Designing a minibinder against a phage protein from Gammaproteobacteria

The surface in question belongs to a phage protein from Gammaproteobacteria: a largely hydrophobic face of strands, bordered by loops and helices that carry several positive charges. The 67-residue binder lays its second helix across this face, with its first helix and a connecting loop alongside. All structures and binding effects here come from computation, not measurement.

Target sequence: MKFIELRQKVLEKIKEELPDLKEVSLHPGRFNLDELKRIGTKAPAVYVSLMGTPTVKRIETGENEVYIRLAAFIVTRDERKLPKDEAALAIVESLLVVIPCQRWGLKNTSDAVNVKADNLFNGSIERKGVAMWAITWEQTLRIGEDVWGGGVLPSEVYVSEDPDNENEEDYERMA

Starting binder: QEEETEEELEEELEELEAELEALEARMEEEEEQGNGGFISFQLAAMMLMVVVLIMVTMEELEEARSQ

Backbone model:
């Protein structure tokens, strides 16, 4: 499953690049509160989610190109030697280095682009000694079966086997 | 900084859990409209905030019960 693989690779890369994080996992919409109660709070943390409504375009290889947004949510807590806001900014800075142009080691993705950082300030979390930020970005993911056998397009395509392919205009130089 | 009582923390936790249920219902509604498990940024941020508040409030409650 390509979405699951993408999310997993994002988590792995973030864990690799920011080894001091106590938690790197999927957004809590998948959390069980009983499980969280057993484990307790884990800050500093990063939570990753697929965002928004994906859009789909069929490309000339027969694959579907899916446009997606992602978010990395950053959670920090005040610590004796490191205030929550300083810890959050350090993590934000690191992710702004890691994420741009990233493909996560996958062959079926575009570069991560439109990387933005947002401070999710809230009085309630502030009173609890918590800071939250989000990094959002965009990229495409190709899914489905490649009808041309893994990217060998050039010679067979010249015989015009697909004259009604409305996606060719985006990839007319591919071969 | 005022210390919250066990009863105040329990009430706060109940309110936060109700808020989380409401947000989860909104997320399920968005999934039914064809989102395929994707959520809006605002909803994702709000849910994470509420979950973090629940976790911290539970820590405070456990501490209060230990005194």
């Amino acid at each position: 499953m390509k979405f699951i693989e993408l999310r997993q690779k994002v988590l792995e890369k973030i864990k690799e690049e920011l080894p001091d994080l106590k938690e790197v996992s999927l957004h809590p919409g998948r959390f069980n509160l009983d499980e969280l109660k057993r484990i307790g709070t884990k800050a500093p943390a990063v939570y990753v989610s697929l965002m928004g409504t994906p859009t789909v375009k069929r490309i000339e290889t027969g694959e579907n190109e899916v446009y997606i947004r992602l978010a990395a949510f950053i959670v920090t807590r005040d610590e004796r030697k490191l205030p929550k806001d300083e810890a959050a900014l350090a993590i934000v800075e690191s992710l702004l280095v890691v994420i741009p142009c990233q493909r996560w080691g996958l062959k079926n993705t575009s570069d991560a682009v439109n990387v933005k950082a947002d401070n999710l300030f809230n009085g309630s979390i502030e009173r609890k000694g918590v800071a939250m930020w989000a990094i959002t970005w965009e990229q495409t993911l190709r899914i489905g079966e490649d009808v041309w056998g893994g990217g060998v397009l050039p010679s067979e395509v010249y015989v015009s086997e697909d004259p009604d392919n409305e996606n060719e205009e985006d990839y007319e130089r591919m071969a | 900084q005022e210390e919250e009582t066990e009863e105040e923390l329990e009430e706060e936790l109940e309110e936060l859990e109700a808020e989380l249920e409401a947000l989860e219902a909104r997320m399920e509604e968005e999934e039914e409209q064809g989102n395929g498990g994707f959520i809006s940024f605002q909803l994702a941020a709000m849910m994470l905030m509420v979950v973090v508040l629940i976790m911290v409030t539970m820590e405070e409650l456990e501490e209060a019960r230990s005194q």

Each variant is compared with the parent sequence, the best design so far. Substituted residues always belong to the binder, and the partners they touch belong to the target.

Q: The first variant is L48->S + L53->T + E59->H + E60->D, all in the second helix. L48 rests on target Y47, F73 and M132, and L53 on S124, I125 and K128. E59 bonds to T41 and R77, and E60 pairs with K128. Is this affinity-enhancing, affinity-reducing or neutral?

A: Strongly affinity-reducing, by prediction. S48 hydrogen-bonds to H27 but leaves Y47 and M132, T53 retains only K128, and H59 has no stable partner. D60 keeps its salt bridge. Lost hydrophobic cover and the broken link to R77 probably both contribute.

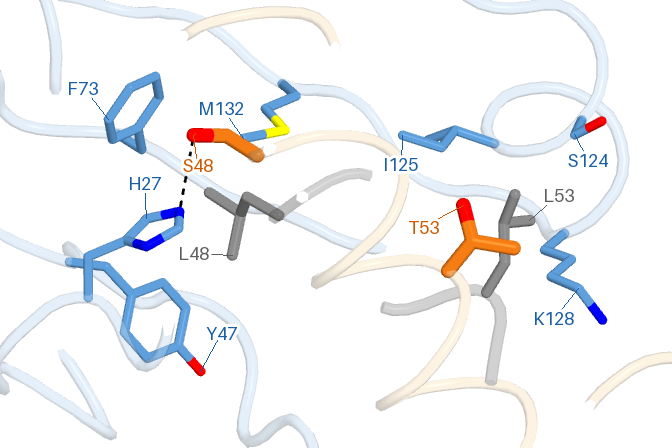
L48->S and L53->T near target Y47, F73, I125 and K128, with old side chains gray, new ones orange and target residues blue. Each close-up shows one of several predicted models, with close polar atoms joined by dashes; the text follows the consensus of the predictions, so the two can differ.

Q: Binder E4 pairs with target K128, loop residue I39 bonds backbone to backbone with G52, A44 sits against H27, M51 and F73, and V52 against V75 and V130. Is binding preserved, improved or reduced following E4->R + I39->E + A44->H + V52->K?

A: Greatly reduced in the prediction, which cannot place the binder reliably. Forcing lysine against two valines is a plausible cause, though any of the substitutions could contribute.

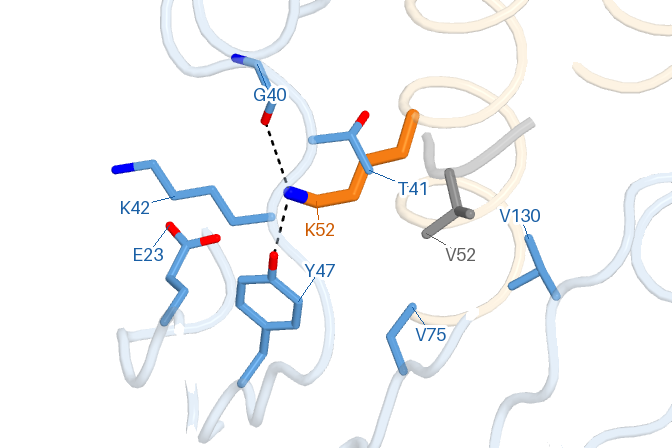
V52->K with target Y47, V75 and V130.

Q: Binder S40 grazes target M51 and G52, M47 grazes H27 and G29, V51 leans on F31, and E60 pairs with K128. Gain, loss or no change from S40->L + M47->Y + V51->L + E60->D?

A: No predicted change. Y47 bonds to the backbone of R30 and F31, L51 shifts to P28 and L36, D60 keeps K128, and L40 adds little. Binder F38 loses part of its contact, perhaps offsetting the gains.

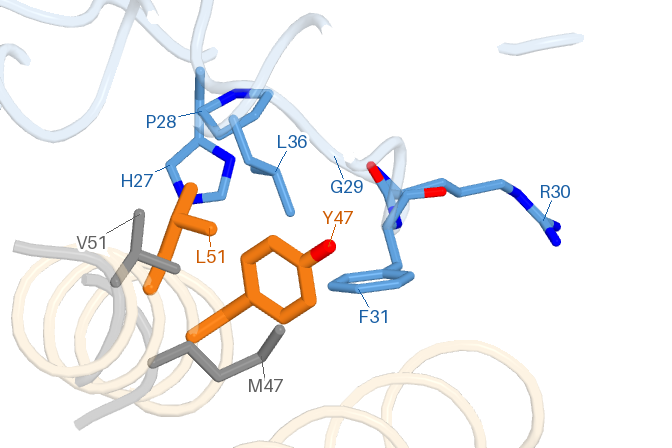
M47->Y and V51->L with target P28, R30, F31 and L36.

Q: A44 touches target H27, M51 and F73, and M58 lies along K37. If the parent sequence acquires A44->S + M58->L, which way does binding move?

A: Probably nowhere; the prediction stays flat. S44 gives up M51 but keeps the backbone hydrogen bond to H27, and L58 still meets K37. Both replacements seem similar enough to do the same job.

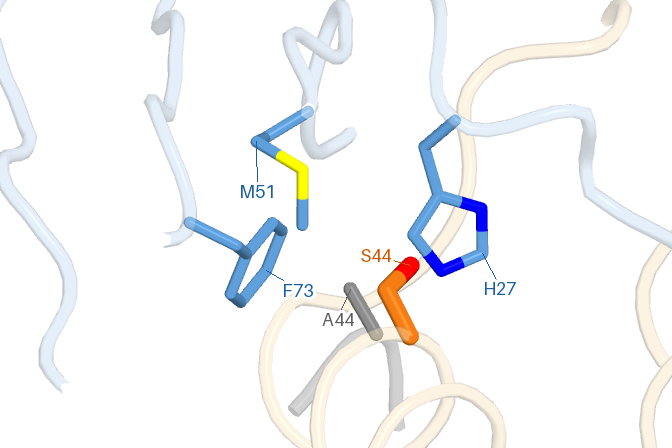
A44->S with target H27, M51 and F73.

Q: Again take E4, paired with target K128, and A44, beside H27, M51 and F73. Does E4->T + A44->G leave binding intact?

A: Yes, essentially untouched in the model. T4 lets go of K128, although binder T57 now bonds to it. G44 keeps only the backbone bond to H27. Neither original side chain appears essential.

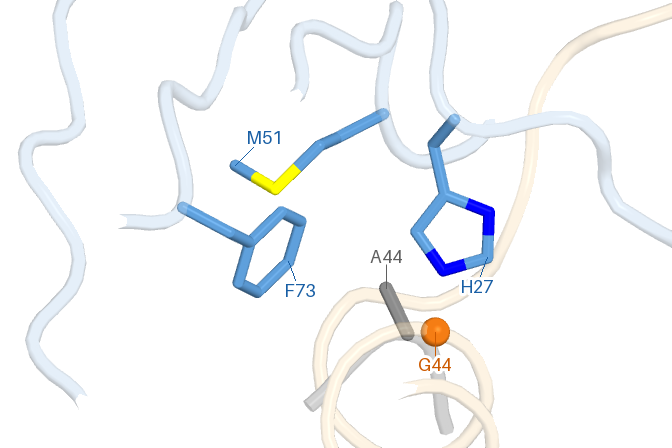
A44->G with target H27, M51 and F73.

Q: Binder E17 grazes target K37. F38 covers F3, P54 and L50 through G52; F41 covers M51, F73, L120, A134 and T136; L48 meets Y47, F73 and M132. How does E17->Q + F38->T + F41->Q + L48->I alter the interaction?

A: The predicted interaction is diminished. T38 disengages and Q41 retains only M51 and T136, whereas I48 keeps leucine's partners and Q17 reaches L33. Replacing both aromatic rings with polar groups is the likeliest cost.

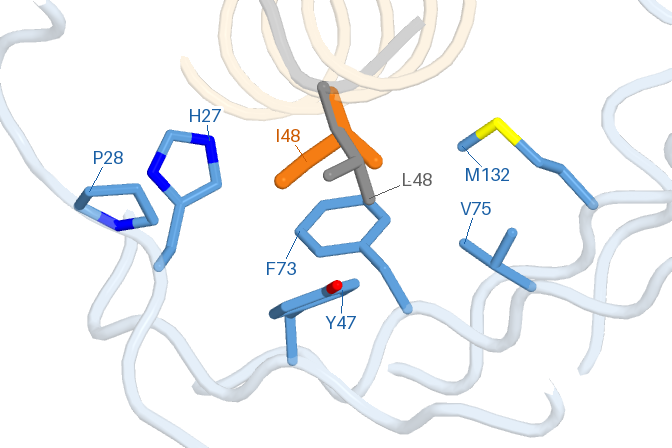
L48->I with target H27, Y47, F73 and M132.

Q: Binder E12 pairs with target K128, F38 covers the patch around M51, L48 sits by Y47 and F73, and E59 holds T41 and R77. How would you classify E12->D + F38->M + L48->A + E59->Q?

A: Affinity-reducing, as computed. D12 and M38 have no lasting partners, A48 leaves Y47 and M132, and Q59 trades the R77 salt bridge for a hydrogen bond. Several weakened anchors may share the blame.

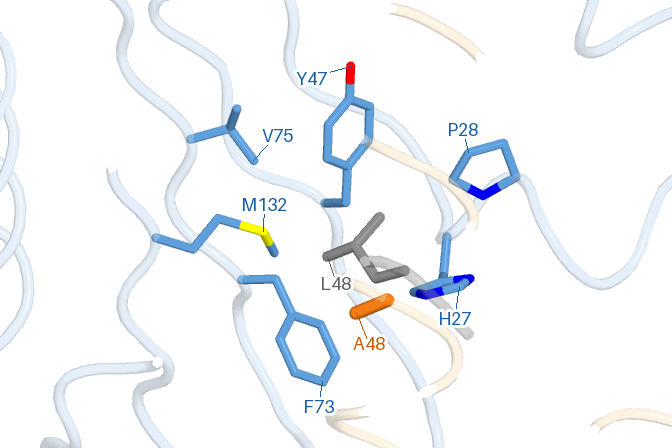
L48->A with target H27, Y47, F73 and M132.

Q: Binder E24 has no regular partner, N35 brushes target T53 and P54, I39 bonds to the G52 backbone, and M55 touches L36, G40 and T41. Is binding preserved, improved or reduced following E24->Q + N35->E + I39->V + M55->A?

A: Preserved, according to the model. Q24, E35 and V39 make only glancing contacts, and A55 keeps just G40. Methionine's bulk at position 55 seems dispensable.

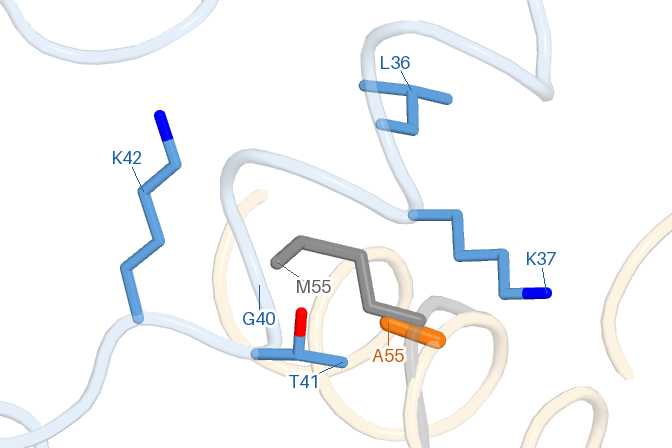
M55->A with target L36, G40 and T41.

Q: L48 lies against target Y47, F73 and M132, and E60 forms a salt bridge with K128. Gain, loss or no change from L48->A + E60->L?

A: A large predicted loss. A48 only skims its surroundings, and L60 cannot pair with a charge. The earlier variant containing L48->A fell less, hinting that the acid at 60 matters too, although their other substitutions differ.

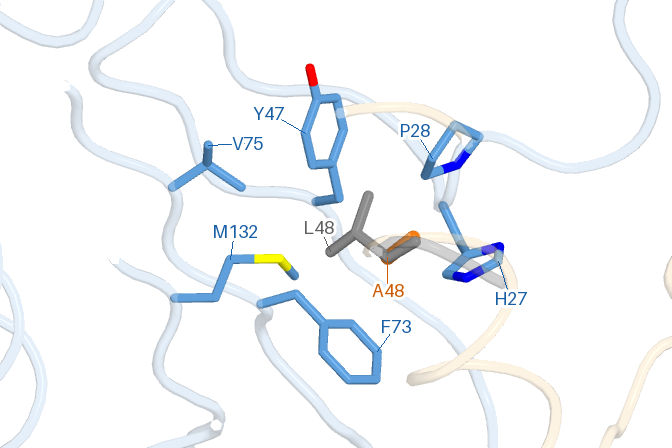
L48->A with target P28, Y47, F73 and M132.

Q: L20, in the first helix, touches target L33, while A44 faces H27, M51 and F73. Suppose the parent sequence acquires L20->Y + A44->Q. Which way does binding move?

A: Upward, the model predicts, and this becomes the parent sequence. Y20 keeps L33, lies against F31 and bonds to its backbone. Q44 adds hydrogen bonds to S49 and the L50 backbone. Both side chains apparently have the reach to satisfy polar groups beside hydrophobic surface, though their contributions cannot be separated.

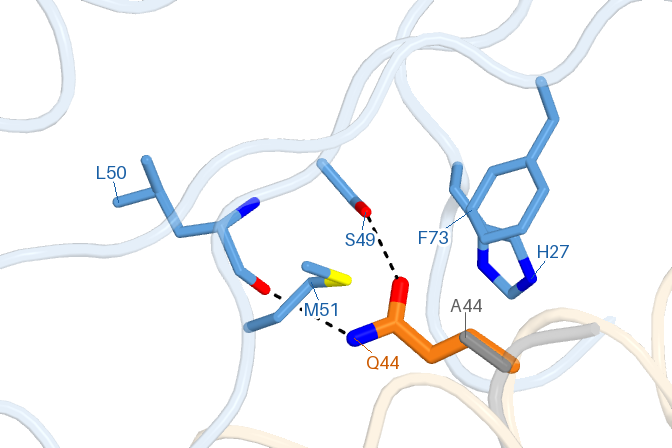
A44->Q with target H27, S49, L50 and F73.

Q: In this parent sequence, E21 has no settled partner, M27 touches target R30, M55 meets L36, G40 and T41, and M58 meets K37. Does E21->A + M27->E + M55->I + M58->T leave binding intact?

A: Yes, predicted binding is essentially level. I55 and T58 keep the old partners, and A21 stays free. E27 forms a salt bridge with R30, but small losses elsewhere may cancel the benefit.

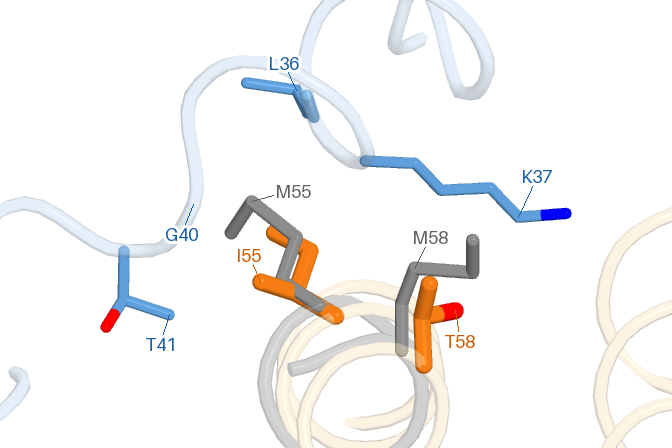
M55->I and M58->T with target L36, K37, G40 and T41.

Q: Binder Q44 bonds to target H27, S49 and the L50 backbone, and E59 to T41 and R77. How does Q44->E + E59->A alter the interaction?

A: It is predicted to be diminished. E44 keeps H27 and S49 but loses L50, plausibly because a carboxylate cannot donate a hydrogen bond as an amide can. A59 loses both partners, so either substitution could be responsible.

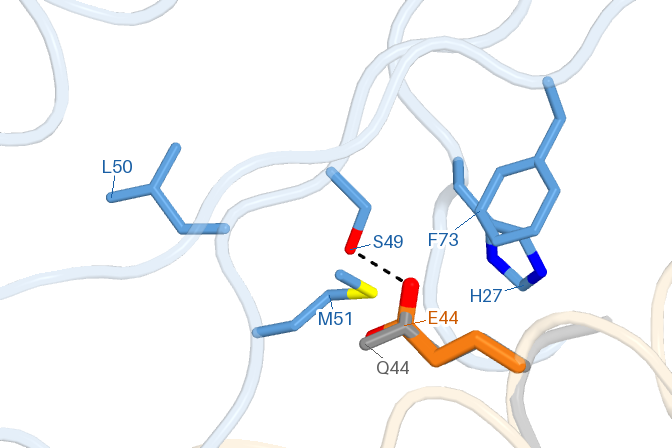
Q44->E with target H27, S49 and L50.

Q: E17 now pairs with target K37, while E59 holds T41 and R77. Is E17->L + E59->I affinity-enhancing, affinity-reducing or neutral?

A: Affinity-reducing in the calculation. L17 drifts free, and I59 merely brushes G40, T41 and R77. Hydrophobic side chains seem poor replacements for acids facing these positive charges.

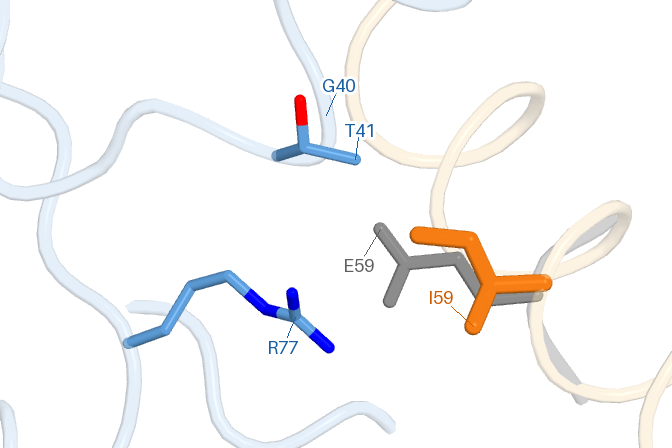
E59->I with target G40, T41 and R77, the old binder overlaid on the new pose.

Q: Binder Y20 engages target F31 and L33, M27 touches R30, L48 meets F31, Y47, F73, V75 and M132, and E59 holds T41 and R77. Is binding preserved, improved or reduced following Y20->V + M27->N + L48->V + E59->Q?

A: Reduced, by prediction. V20 detaches, N27 only grazes R30, V48 leaves F31, Y47 and V75, and Q59 keeps just a hydrogen bond to R77. Shorter side chains and the missing charge probably add up.

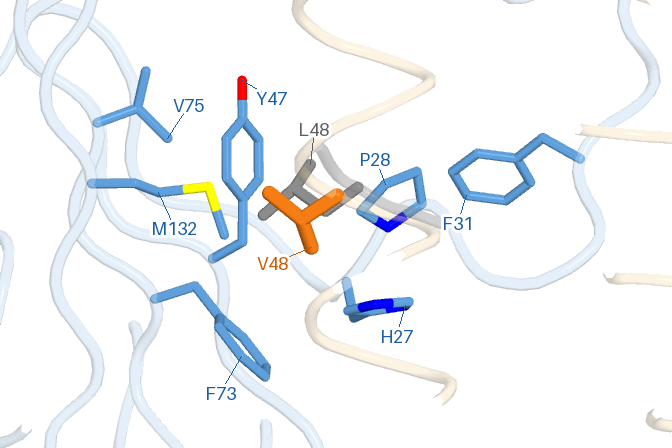
L48->V with target F31, Y47, F73 and V75.

Q: Binder E12 pairs with target K128, F38 covers the patch from F3 to P54, V51 touches F31, and V52 meets V75 and V130. Gain, loss or no change from E12->Y + F38->L + V51->L + V52->G?

A: A large computed loss. Y12 hardly reaches K128, L38 leaves its patch, L51 moves to L36, and G52 has no side chain to offer. Since V51->L was tolerated earlier, the other substitutions are more suspect, particularly glycine, which can also destabilize a helix.

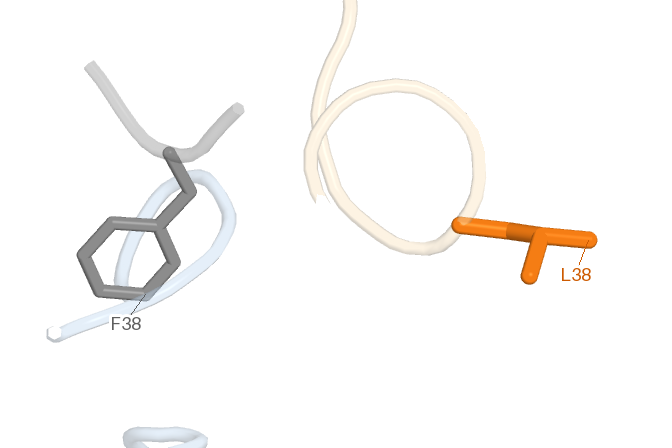
F38->L, with the old binder overlaid on the new pose and no target residue near enough to draw.

Q: Binder E24 grazes target R30, and M55 touches L36, G40 and T41. If the parent sequence acquires E24->M + M55->I, which way does binding move?

A: Most likely nowhere; it is modelled as flat. M24 settles against R30, and I55 keeps methionine's partners. Binder E59 loses its hydrogen bonds to T41, suggesting these matter less than its pairing with R77.

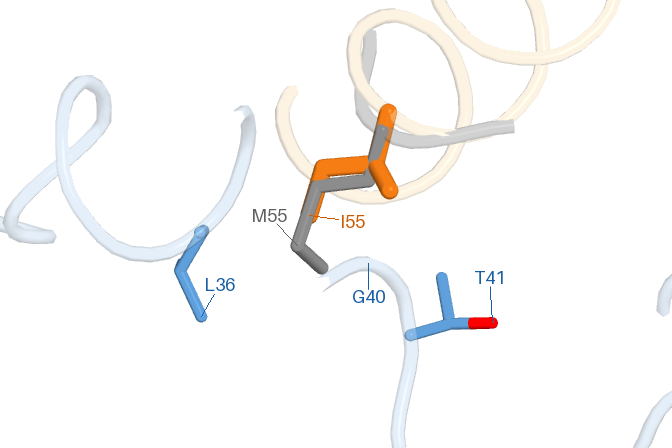
M55->I with target L36, G40 and T41.

Q: Binder E24 grazes target R30, A45 touches F73, V51 touches F31, and M55 meets L36, G40 and T41. Does E24->M + A45->S + V51->I + M55->I leave binding intact?

A: Yes, and it improves predicted binding, so all of these are carried forward. I51 reaches P28 and L36, I55 keeps only G40, and M24 and S45 make light contacts. Binder Y20 gains L36 and a bond to the G29 backbone. Because E24->M + M55->I alone was neutral, A45->S, V51->I or both seem to make the difference. Leucine at 51 reached the same partners in a neutral variant, so those contacts do not fully explain it.

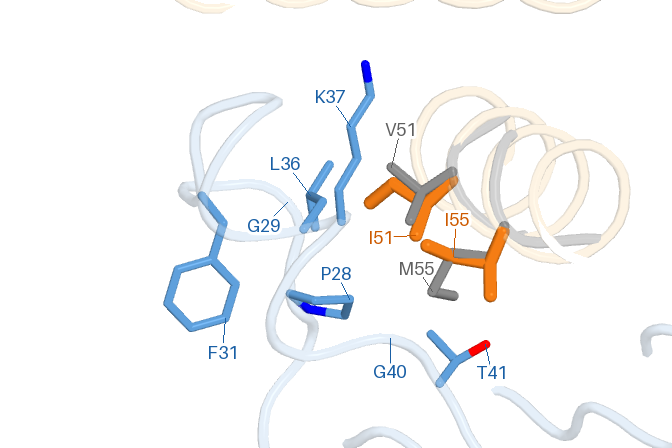
M55->I and V51->I with target P28, F31, L36 and G40.

That variant is the best overall, with a confidently modelled interface and better predicted binding than the start. It carries L20->Y + E24->M + A44->Q + A45->S + V51->I + M55->I.

Final binder: QEEETEEELEEELEELEAEYEALMARMEEEEEQGNGGFISFQLQSMMLMVIVLIIVTMEELEEARSQ

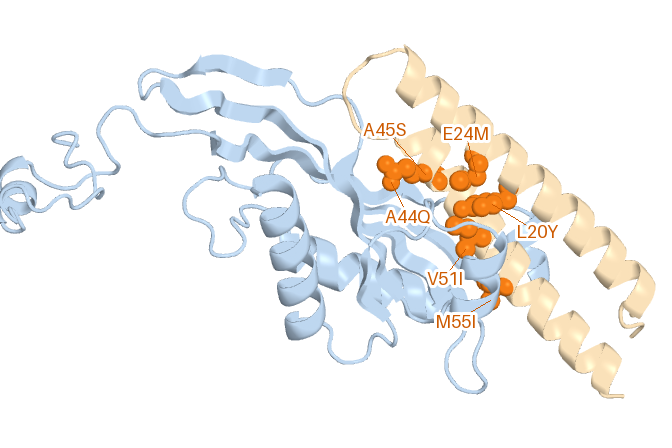
The final complex, with the target pale blue, the binder pale orange and side chains that differ from the start as orange spheres.

What does this target want? With the caution that substitutions were always tried in groups, the predictions favor a hydrophobic center: binder F38 and F41 around target M51, L48 against Y47, F73 and M132, V52 against V75 and V130, and L53 by I125. Around it they favor tyrosine at binder position 20 and glutamine at 44, both bonding to target backbone, and serine at 45 together with isoleucine at 51. Acids belong opposite the target's positive charges, especially binder E59 facing R77 and glutamate or aspartate at 60 facing K128. Binder positions 24, 55 and 58 appear forgiving. The predictions argue against shrinking the central side chains, putting a charge at 52, or neutralizing 59 or 60.